# Redesigning a minibinder against a GNAT family acetyltransferase

The surface covered by the binder spanned the target's N-terminus, a pair of strands joined by a turn, and an adjacent short helix. The target was a GNAT family acetyltransferase from Cyanobacteriota, and the binder was a helical protein of 64 residues. Every structure and effect on binding described here was predicted by computation, not measured.

Target sequence: MAEYLIRQAVPDDISTLSDLDQIARGSPDRRAFIQDAVKNNRAWVVEICDRIIGYGVISHRFFGRSFIDLIYISEPLRSSGYGPKLLAFLEGQSQSNDLFTSTNESNSHMQHVLEKLGYERSGVIHNLDPGDPEIVYIKRSMRA

Starting binder: MTKKEMRKLVEALLDFLGNPDSVINDEQFLEYLEFLDYVLKNGDPEDKEEAKEALEILFKNPKR

Co-folded model of the target and the binder:
Amino acid sequence: MAEYLIRQAVPDDISTLSDLDQIARGSPDRRAFIQDAVKNNRAWVVEICDRIIGYGVISHRFFGRSFIDLIYISEPLRSSGYGPKLLAFLEGQSQSNDLFTSTNESNSHMQHVLEKLGYERSGVIHNLDPGDPEIVYIKRSMRA
Amino acid sequence: MTKKEMRKLVEALLDFLGNPDSVINDEQFLEYLEFLDYVLKNGDPEDKEEAKEALEILFKNPKR
Repeated sequence: MAEYLIRQAVPDDISTLSDLDQIARGSPDRRAFIQDAVKNNRAWVVEICDRIIGYGVISHRFFGRSFIDLIYISEPLRSSGYGPKLLAFLEGQSQSNDLFTSTNESNSHMQHVLEKLGYERSGVIHNLDPGDPEIVYIKRSMRA
Repeated sequence: MTKKEMRKLVEALLDFLGNPDSVINDEQFLEYLEFLDYVLKNGDPEDKEEAKEALEILFKNPKR
């Protein structure tokens, strides 16, 4: 695994993140999400060799609890361990004992990652993506 | 890895990536990235400069 750095995203990163994220290239809503997350200090980037290869977003407005909104890793580097490292870093940014996140039912890889890291299923949201429900996960006791 | 081996590999990789017909898959992208990171830590100044050049090309060309 190449040496990496995690740092808070800054406004100058917005264009890089929008170009990096495959969904953002085709989605104005995703680009707006990225801009808002960066401008409000909720986004964090992963760098290798001074290049951004991924980012994550955590918010603190889910019924007063922290929620990891997004983990994105550049496709060539998925399954190389950077996703779990970024996830662990964002866990350290939690402002609540109960930390939430979610993934689609079809994303069995992320479900296994979350369960291995001690997350438990907490709920299901149907009809956001018809036929592919959003599975909500909770990890307890995040604050010492 | 010896310094001679490192020099040869960096130059070969730079030549390969510099060829506009070169196509790499995700496994190759990771292998080249890890190798170039190793060179940045362990190479002499000339090898490090070539590694930076190779990294620039590697990240400029999206992968499949």

A script chose the replacements. Each variant was made from, and compared with, the best design so far, called the template. All replaced residues belonged to the binder.

## 1. Positions 29, 33, 37 and 56

The first variant changed Phe29 to Gly, Leu33 to Ala and Asp37 to Glu in helix 2, and Glu56 to Gln in helix 3. The starting binder had no reliable placement on the target, so its contacts were unknown.

Predicted binding was reduced, and the starting design remained the template. The variant could not be placed either. Losing two large hydrophobic side chains may have removed useful surface, and glycine tends to destabilize helices.

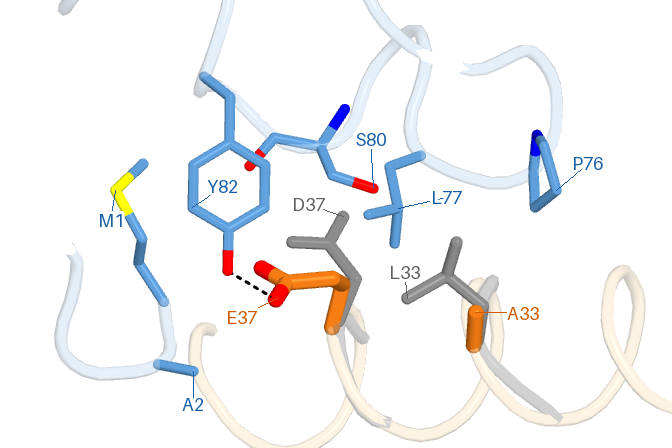
Asp37 to Glu and Leu33 to Ala near target Met1, Ala2, Pro76 and Leu77, with the old binder laid onto the new pose (old side chains gray, new ones orange, target residues blue). The close-ups each come from a single predicted structure, whose polar contacts are dashed; only those that persist from model to model count as bonds in the text.

## 2. Positions 26, 37, 40 and 55

Asp26 to Asn, Asp37 to Ala and Leu40 to Lys in helix 2 were combined with Leu55 to Val in helix 3. No contacts could be assigned to the old residues.

Predicted binding was improved, and all four replacements entered the template. The binder now had a defined position: Asn26 rested on target Pro76, and Ala37 grazed target Ala2, Ile48 and Cys49. Lys40 lay against target Cys49 and formed a salt bridge with Asp50, while Val55 met target Cys49 and Arg51. Removing negative charge and adding a lysine plausibly suited the target's acidic Glu3 and Asp50, although no single replacement could be credited.

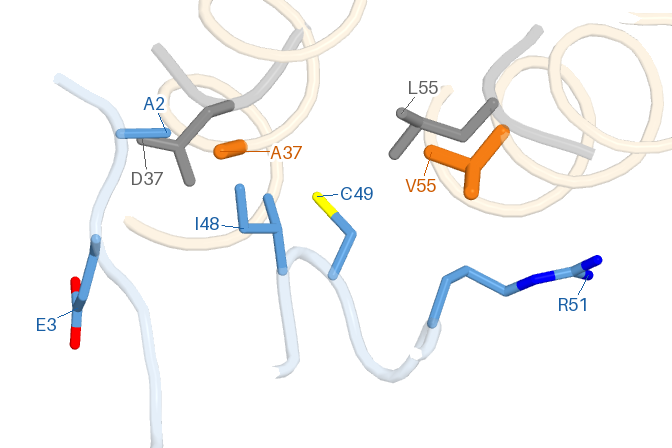
Asp37 to Ala and Leu55 to Val beside target Ala2, Glu3, Ile48, Cys49 and Arg51.

## 3. Positions 26, 37 and 64

This variant changed Asn26 to Tyr, Ala37 to Leu and Arg64 to Asn. Asn26 had touched target Pro76, Ala37 had brushed target Ala2, Ile48 and Cys49, and the terminal Arg64 had no lasting partner.

Predicted affinity was much lower, so the template was retained. The binder no longer settled reliably on the target, perhaps because the larger side chains at 26 and 37 crowded the approach of helix 2.

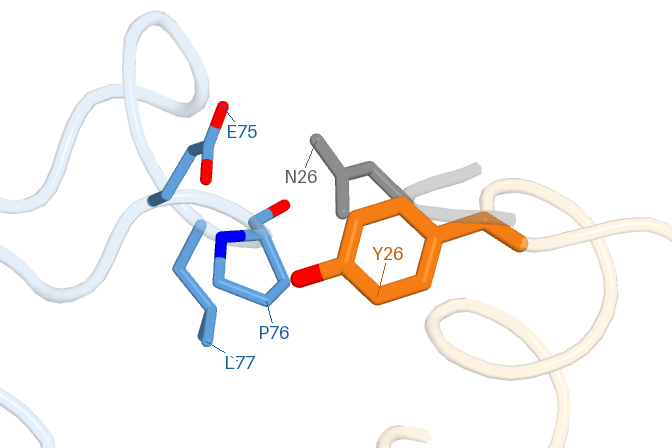
Asn26 to Tyr near target Glu75, Pro76 and Leu77, with the variant laid onto the template's pose.

## 4. Positions 16 and 30

Phe16 to Tyr in helix 1 was paired with Leu30 to Ala in helix 2. Phe16 had made no consistent target contact, whereas Leu30 had leaned on target Leu77.

The pair was predicted to strengthen binding and was carried forward. Tyr16 stayed off the interface, and Ala30 only skimmed target Pro76 and Leu77. Binder Phe29 lost its contact with target Leu77, but binder Glu34 now lay against target Met1 and hydrogen-bonded to its backbone. The smaller residue at 30 may have let helix 2 settle toward the target's N-terminus, though Tyr16 could also have contributed.

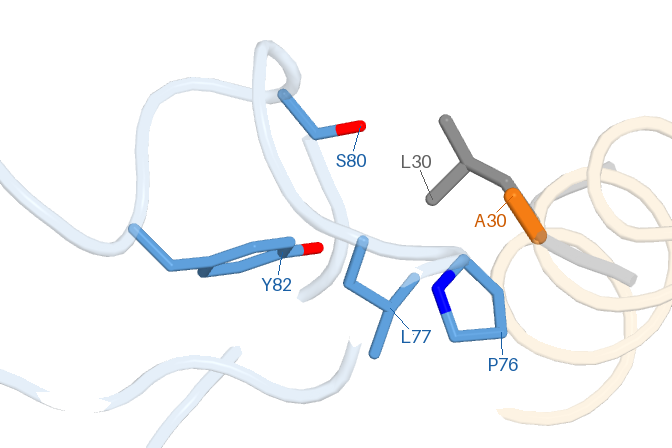
Leu30 to Ala beside target Pro76, Leu77, Ser80 and Tyr82.

## 5. Positions 32 and 56

The replacements were Tyr32 to Gln in helix 2 and Glu56 to Asp in helix 3. Tyr32 had no regular target partner, and Glu56 had just reached target Arg51.

Predicted binding was greatly reduced, and the variant was discarded. Its placement was uncertain, and the old contacts did not explain so large a loss. Tyr32 may have supported the binder's own fold.

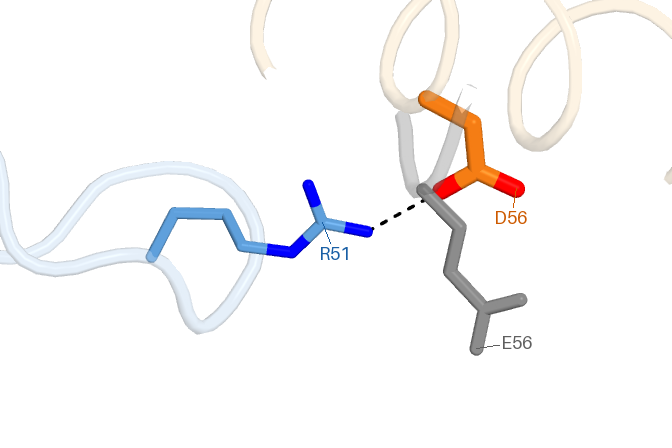
Glu56 to Asp beside target Arg51.

## 6. Positions 29, 34 and 37

Helix 2 received Phe29 to Met, Glu34 to Asp and Ala37 to Phe. Phe29 had covered target Pro76, Glu34 had engaged target Met1 and Ala2, and Ala37 had sat lightly against target Ala2, Ile48 and Cys49.

The template stayed, as predicted affinity was far lower. No dependable binding arrangement remained. Aspartate may have been too short for the hydrogen bond to the target's Met1 backbone, and phenylalanine too bulky at 37, as suspected for leucine in variant 3.

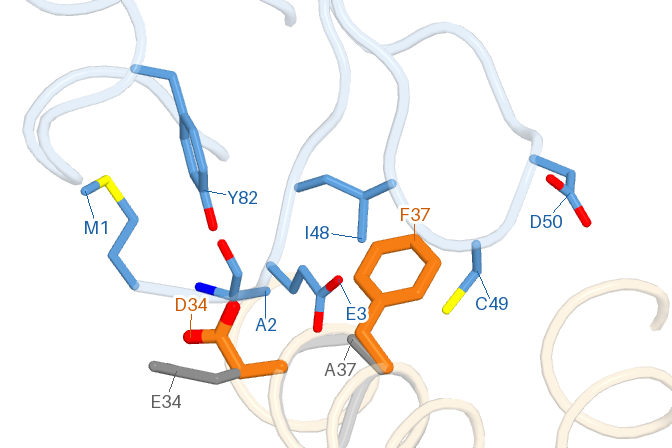
Ala37 to Phe and Glu34 to Asp near target Met1, Ala2, Ile48 and Cys49, with the variant laid onto the template's pose.

## 7. Positions 29 and 33

Phe29 to Lys and Leu33 to Arg altered successive turns of helix 2. Phe29 had contacted target Pro76, and Leu33 had nestled against target Ile48 and Leu77.

These replacements were predicted to weaken binding greatly, and neither was kept. The binder lost its defined position. Charged groups are costly to bury, and this nonpolar patch probably offered nothing to make up for the water they would shed.

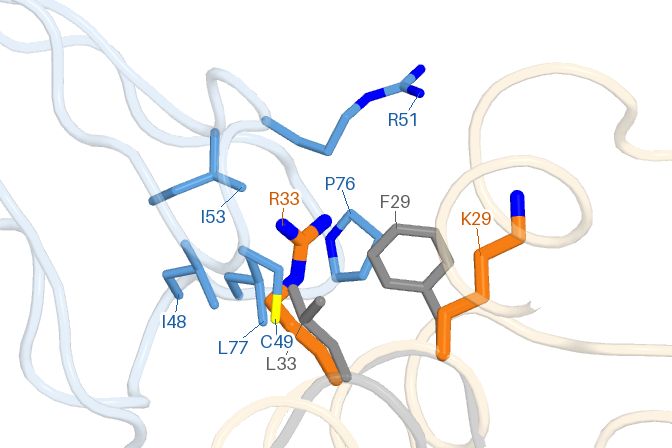
Leu33 to Arg and Phe29 to Lys near target Ile48, Ile53, Pro76 and Leu77, with the variant laid onto the template's pose.

## 8. Positions 36, 40 and 41

Farther along helix 2 came Leu36 to Met, Lys40 to Asn and Lys41 to Arg. Leu36 had grazed target Cys49. Lys40 had touched the same cysteine and formed a salt bridge with target Asp50, while Lys41 had paired with target Glu3.

Predicted binding was reduced, leaving the template in place. Met36 and Asn40 still reached target Cys49 and Arg41 kept the bridge to Glu3, but position 40 lost its bridge to Asp50. That loss may have outweighed gains elsewhere: binder Phe29 touched target Leu77, and binder Lys52 and Glu56 formed salt bridges with target Asp50 and Arg51, respectively.

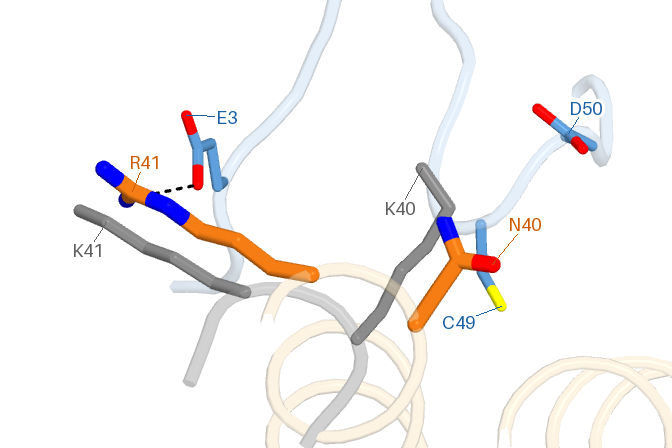
Lys40 to Asn and Lys41 to Arg beside target Glu3, Cys49 and Asp50.

## 9. Positions 61 and 62

Asn61 to Lys changed the end of helix 3, and Pro62 to Gln changed the following loop. Neither old residue had a persistent target contact.

Predicted affinity was higher, and both replacements joined the template. Gln62 formed a hydrogen bond with target Ser74, while Lys61 found no steady partner. Glutamine's flexible amide can engage a hydroxyl as proline cannot, which probably helped, although the two replacements were not tried separately.

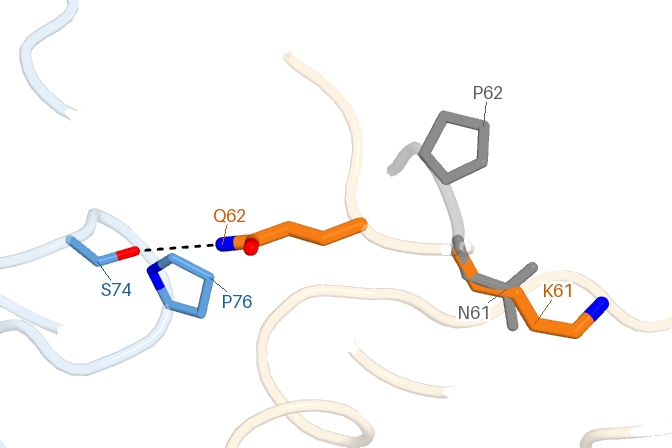
Pro62 to Gln and Asn61 to Lys with target Ser74 and Pro76.

## 10. Positions 18 and 63

Gly18 to Ser in helix 1 accompanied Lys63 to Asn in the tail. Both old residues had lacked regular contact with the target.

Predicted binding was essentially unchanged, and the template was kept. Ser18 remained off the interface, Asn63 brushed target Arg25, and binder Lys41 rested against target Glu3. These small additions apparently mattered little.

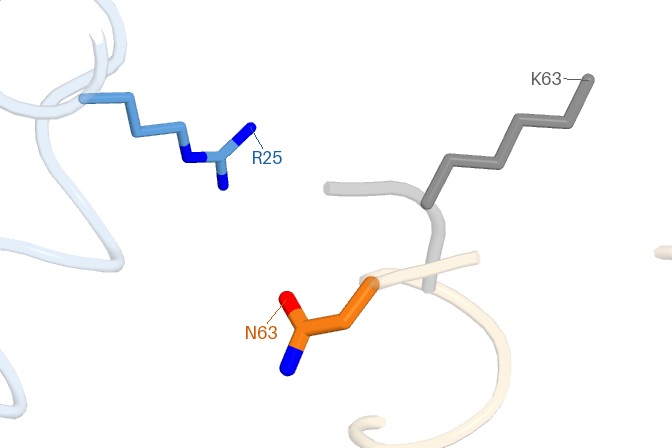
Lys63 to Asn beside target Arg25.

## 11. Positions 55, 59 and 62

This variant carried Val55 to Lys and Phe59 to Leu in helix 3, plus Gln62 to Asp. Val55 had lain against target Cys49 and Arg51, and Phe59 against target Arg51 and Ile53. Gln62 had hydrogen-bonded to target Ser74.

Predicted binding was sharply reduced, and none of the three was adopted. The binder could not be placed with confidence. Lys55 may have been repelled by target Arg51, Leu59 offered less surface than an aromatic ring, and Asp62 may have fallen short of target Ser74.

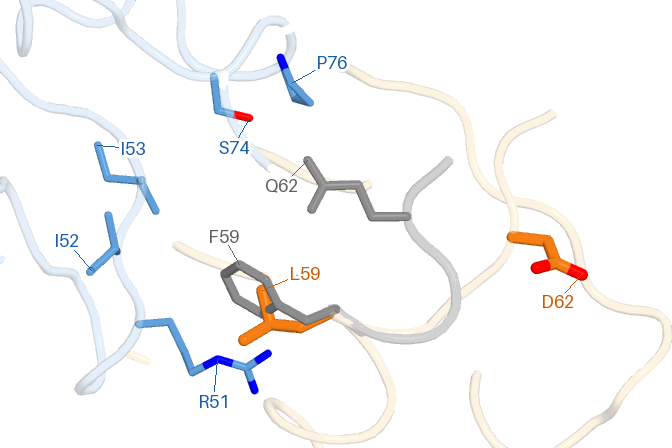
Phe59 to Leu and Gln62 to Asp near target Arg51, Ile53 and Ser74, with the variant laid onto the template's pose.

## 12. Positions 26, 40, 55 and 64

Asn26 to Trp, Lys40 to Tyr, Val55 to Ile and Arg64 to Trp were made together. On the target, Asn26 had touched Pro76, Lys40 had engaged Cys49 and Asp50, and Val55 had met Cys49 and Arg51. Arg64 had no stable partner.

Predicted affinity was much lower, and the template stood. No reliable complex emerged. Tyrosine could not supply the salt bridge to target Asp50, and added bulk at 26 or 55 may have disturbed the fit.

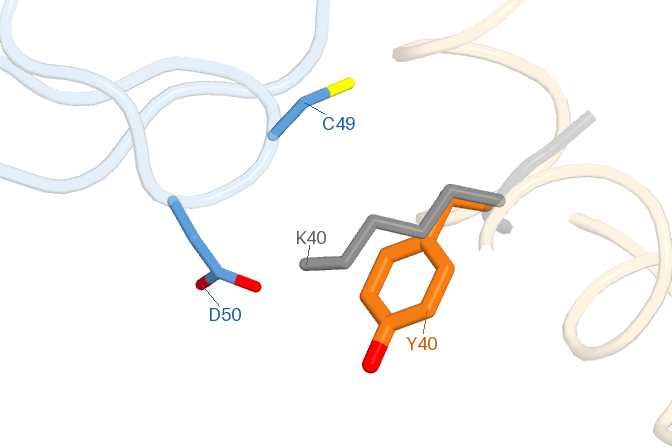
Lys40 to Tyr near target Cys49 and Asp50, with the variant laid onto the template's pose.

## 13. Positions 27, 39 and 50

Glu27 to Lys and Val39 to Ala in helix 2 came with Glu50 to Ile in helix 3. None of the old residues had consistently touched the target.

The set left predicted binding about unchanged and was not carried forward. The new side chains also lacked steady target contacts, which probably explained the result. Elsewhere, binder Lys41 again settled against target Glu3.

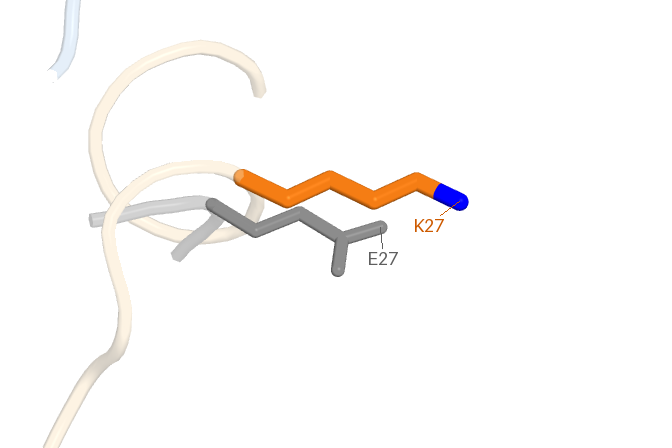
Glu27 to Lys, with no target residue near enough to be drawn.

## 14. Positions 50, 56 and 57

Helix 3 received Glu50 to Ile, Glu56 to Asp and Ile57 to Leu. Only Glu56 had reached the target, making slight contact with Arg51.

Predicted binding was improved, and this variant became the template. Asp56 formed a salt bridge with target Arg51, while Ile50 and Leu57 stayed off the interface. The shorter acid may have held its charge in a better position, though the other replacements could have adjusted the helix. Asp56 had also appeared in variant 5, which suggested that the loss there arose from Tyr32 to Gln or from that combination.

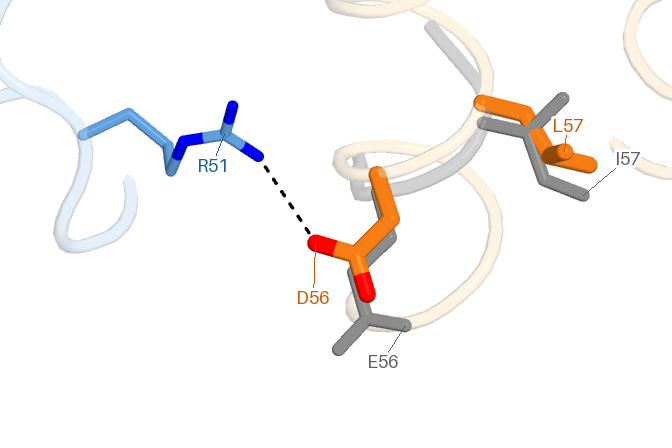
Glu56 to Asp and Ile57 to Leu with target Arg51.

## 15. Positions 26 and 30

Asn26 to Leu and Ala30 to Trp changed the early part of helix 2. Asn26 had rested on target Pro76, and Ala30 had lightly touched target Pro76, Leu77 and Ser80.

The pair was predicted to weaken binding severely and was dropped. The binder's position became uncertain. Tryptophan may have been too large to fit against the short target helix, although every variant that replaced Asn26 fared poorly, so either change could have been responsible.

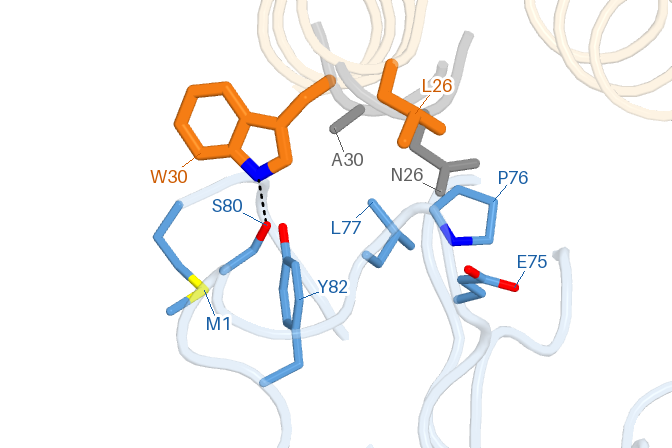
Ala30 to Trp and Asn26 to Leu near target Glu75, Pro76, Leu77 and Ser80.

## 16. Positions 33, 36, 40 and 41

The replacements were Leu33 to Phe, Leu36 to Val, Lys40 to Ser and Lys41 to Arg, all in helix 2. Leu33 had contacted target Ile48, Cys49 and Leu77, and Leu36 had grazed Cys49. Lys40 had touched target Cys49 and bridged to Asp50, and Lys41 had bridged to target Glu3.

Predicted affinity was far lower, so the template was retained. Phe33 exchanged target Cys49 for Ile53, Val36 and Arg41 preserved the earlier contacts, and binder Gln62 gained contact with target Pro76. Ser40 merely brushed target Cys49 and made no salt bridge. As in variant 8, losing that charge pair was a likely cost, perhaps compounded by the larger ring at 33 or valine's low helix propensity.

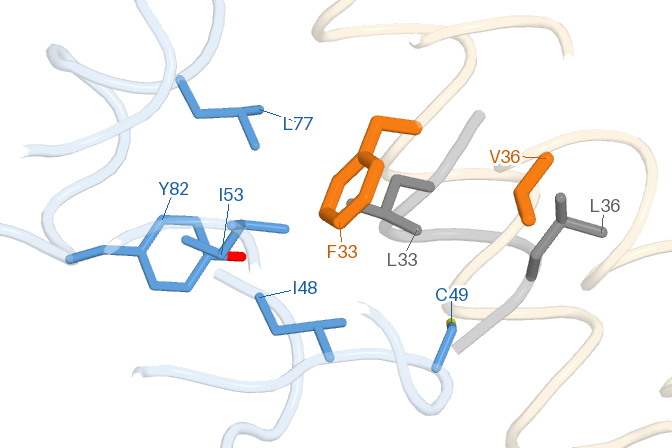
Leu33 to Phe and Leu36 to Val near target Ile48, Cys49, Ile53 and Leu77.

## What this target wanted from a binder

The best design was variant 14, which accumulated the replacements of variants 2, 4, 9 and 14. Its predicted binding was greatly improved over the start, and its interface was modelled with confidence.

Final binder: MTKKEMRKLVEALLDYLGNPDSVINNEQFAEYLEFLAYVKKNGDPEDKEIAKEAVDLLFKKQKR

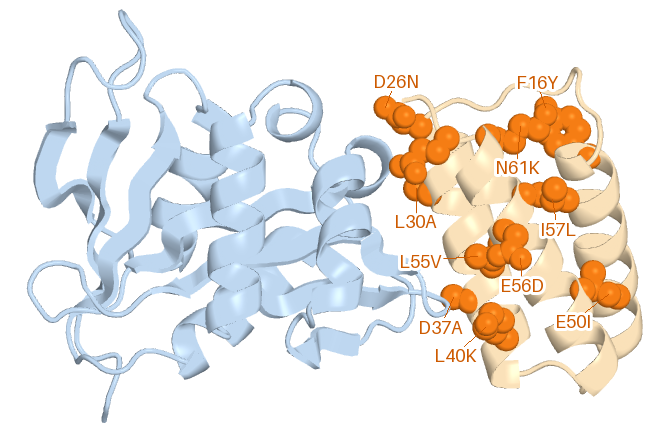
The whole final complex, with the target pale blue, the binder pale orange and side chains that differ from the start shown as orange spheres.

The predictions favored a hydrophobic center. Binder Phe29 and Leu33 together covered target Ile48, Cys49, Pro76 and Leu77, while binder Val55 and Phe59 covered target Cys49, Arg51 and Ile53. Around this center they favored complementary charges, with binder Lys40, Lys41 and Asp56 paired with target Asp50, Glu3 and Arg51, respectively. Long polar side chains supplied hydrogen bonds, from binder Glu34 to the target's Met1 backbone and from binder Gln62 to target Ser74. Compact residues were favored where helix 2 passed close to the target: Asn26 against target Pro76, and alanine at binder positions 30 and 37.

Because replacements always came in groups, the preference at any one position remained an inference. Taken together, the predictions favored avoiding bulky side chains at binder positions 26, 30 and 37, positive charges at 29, 33 and 55, and the loss of Tyr32 or of the positive charge at 40.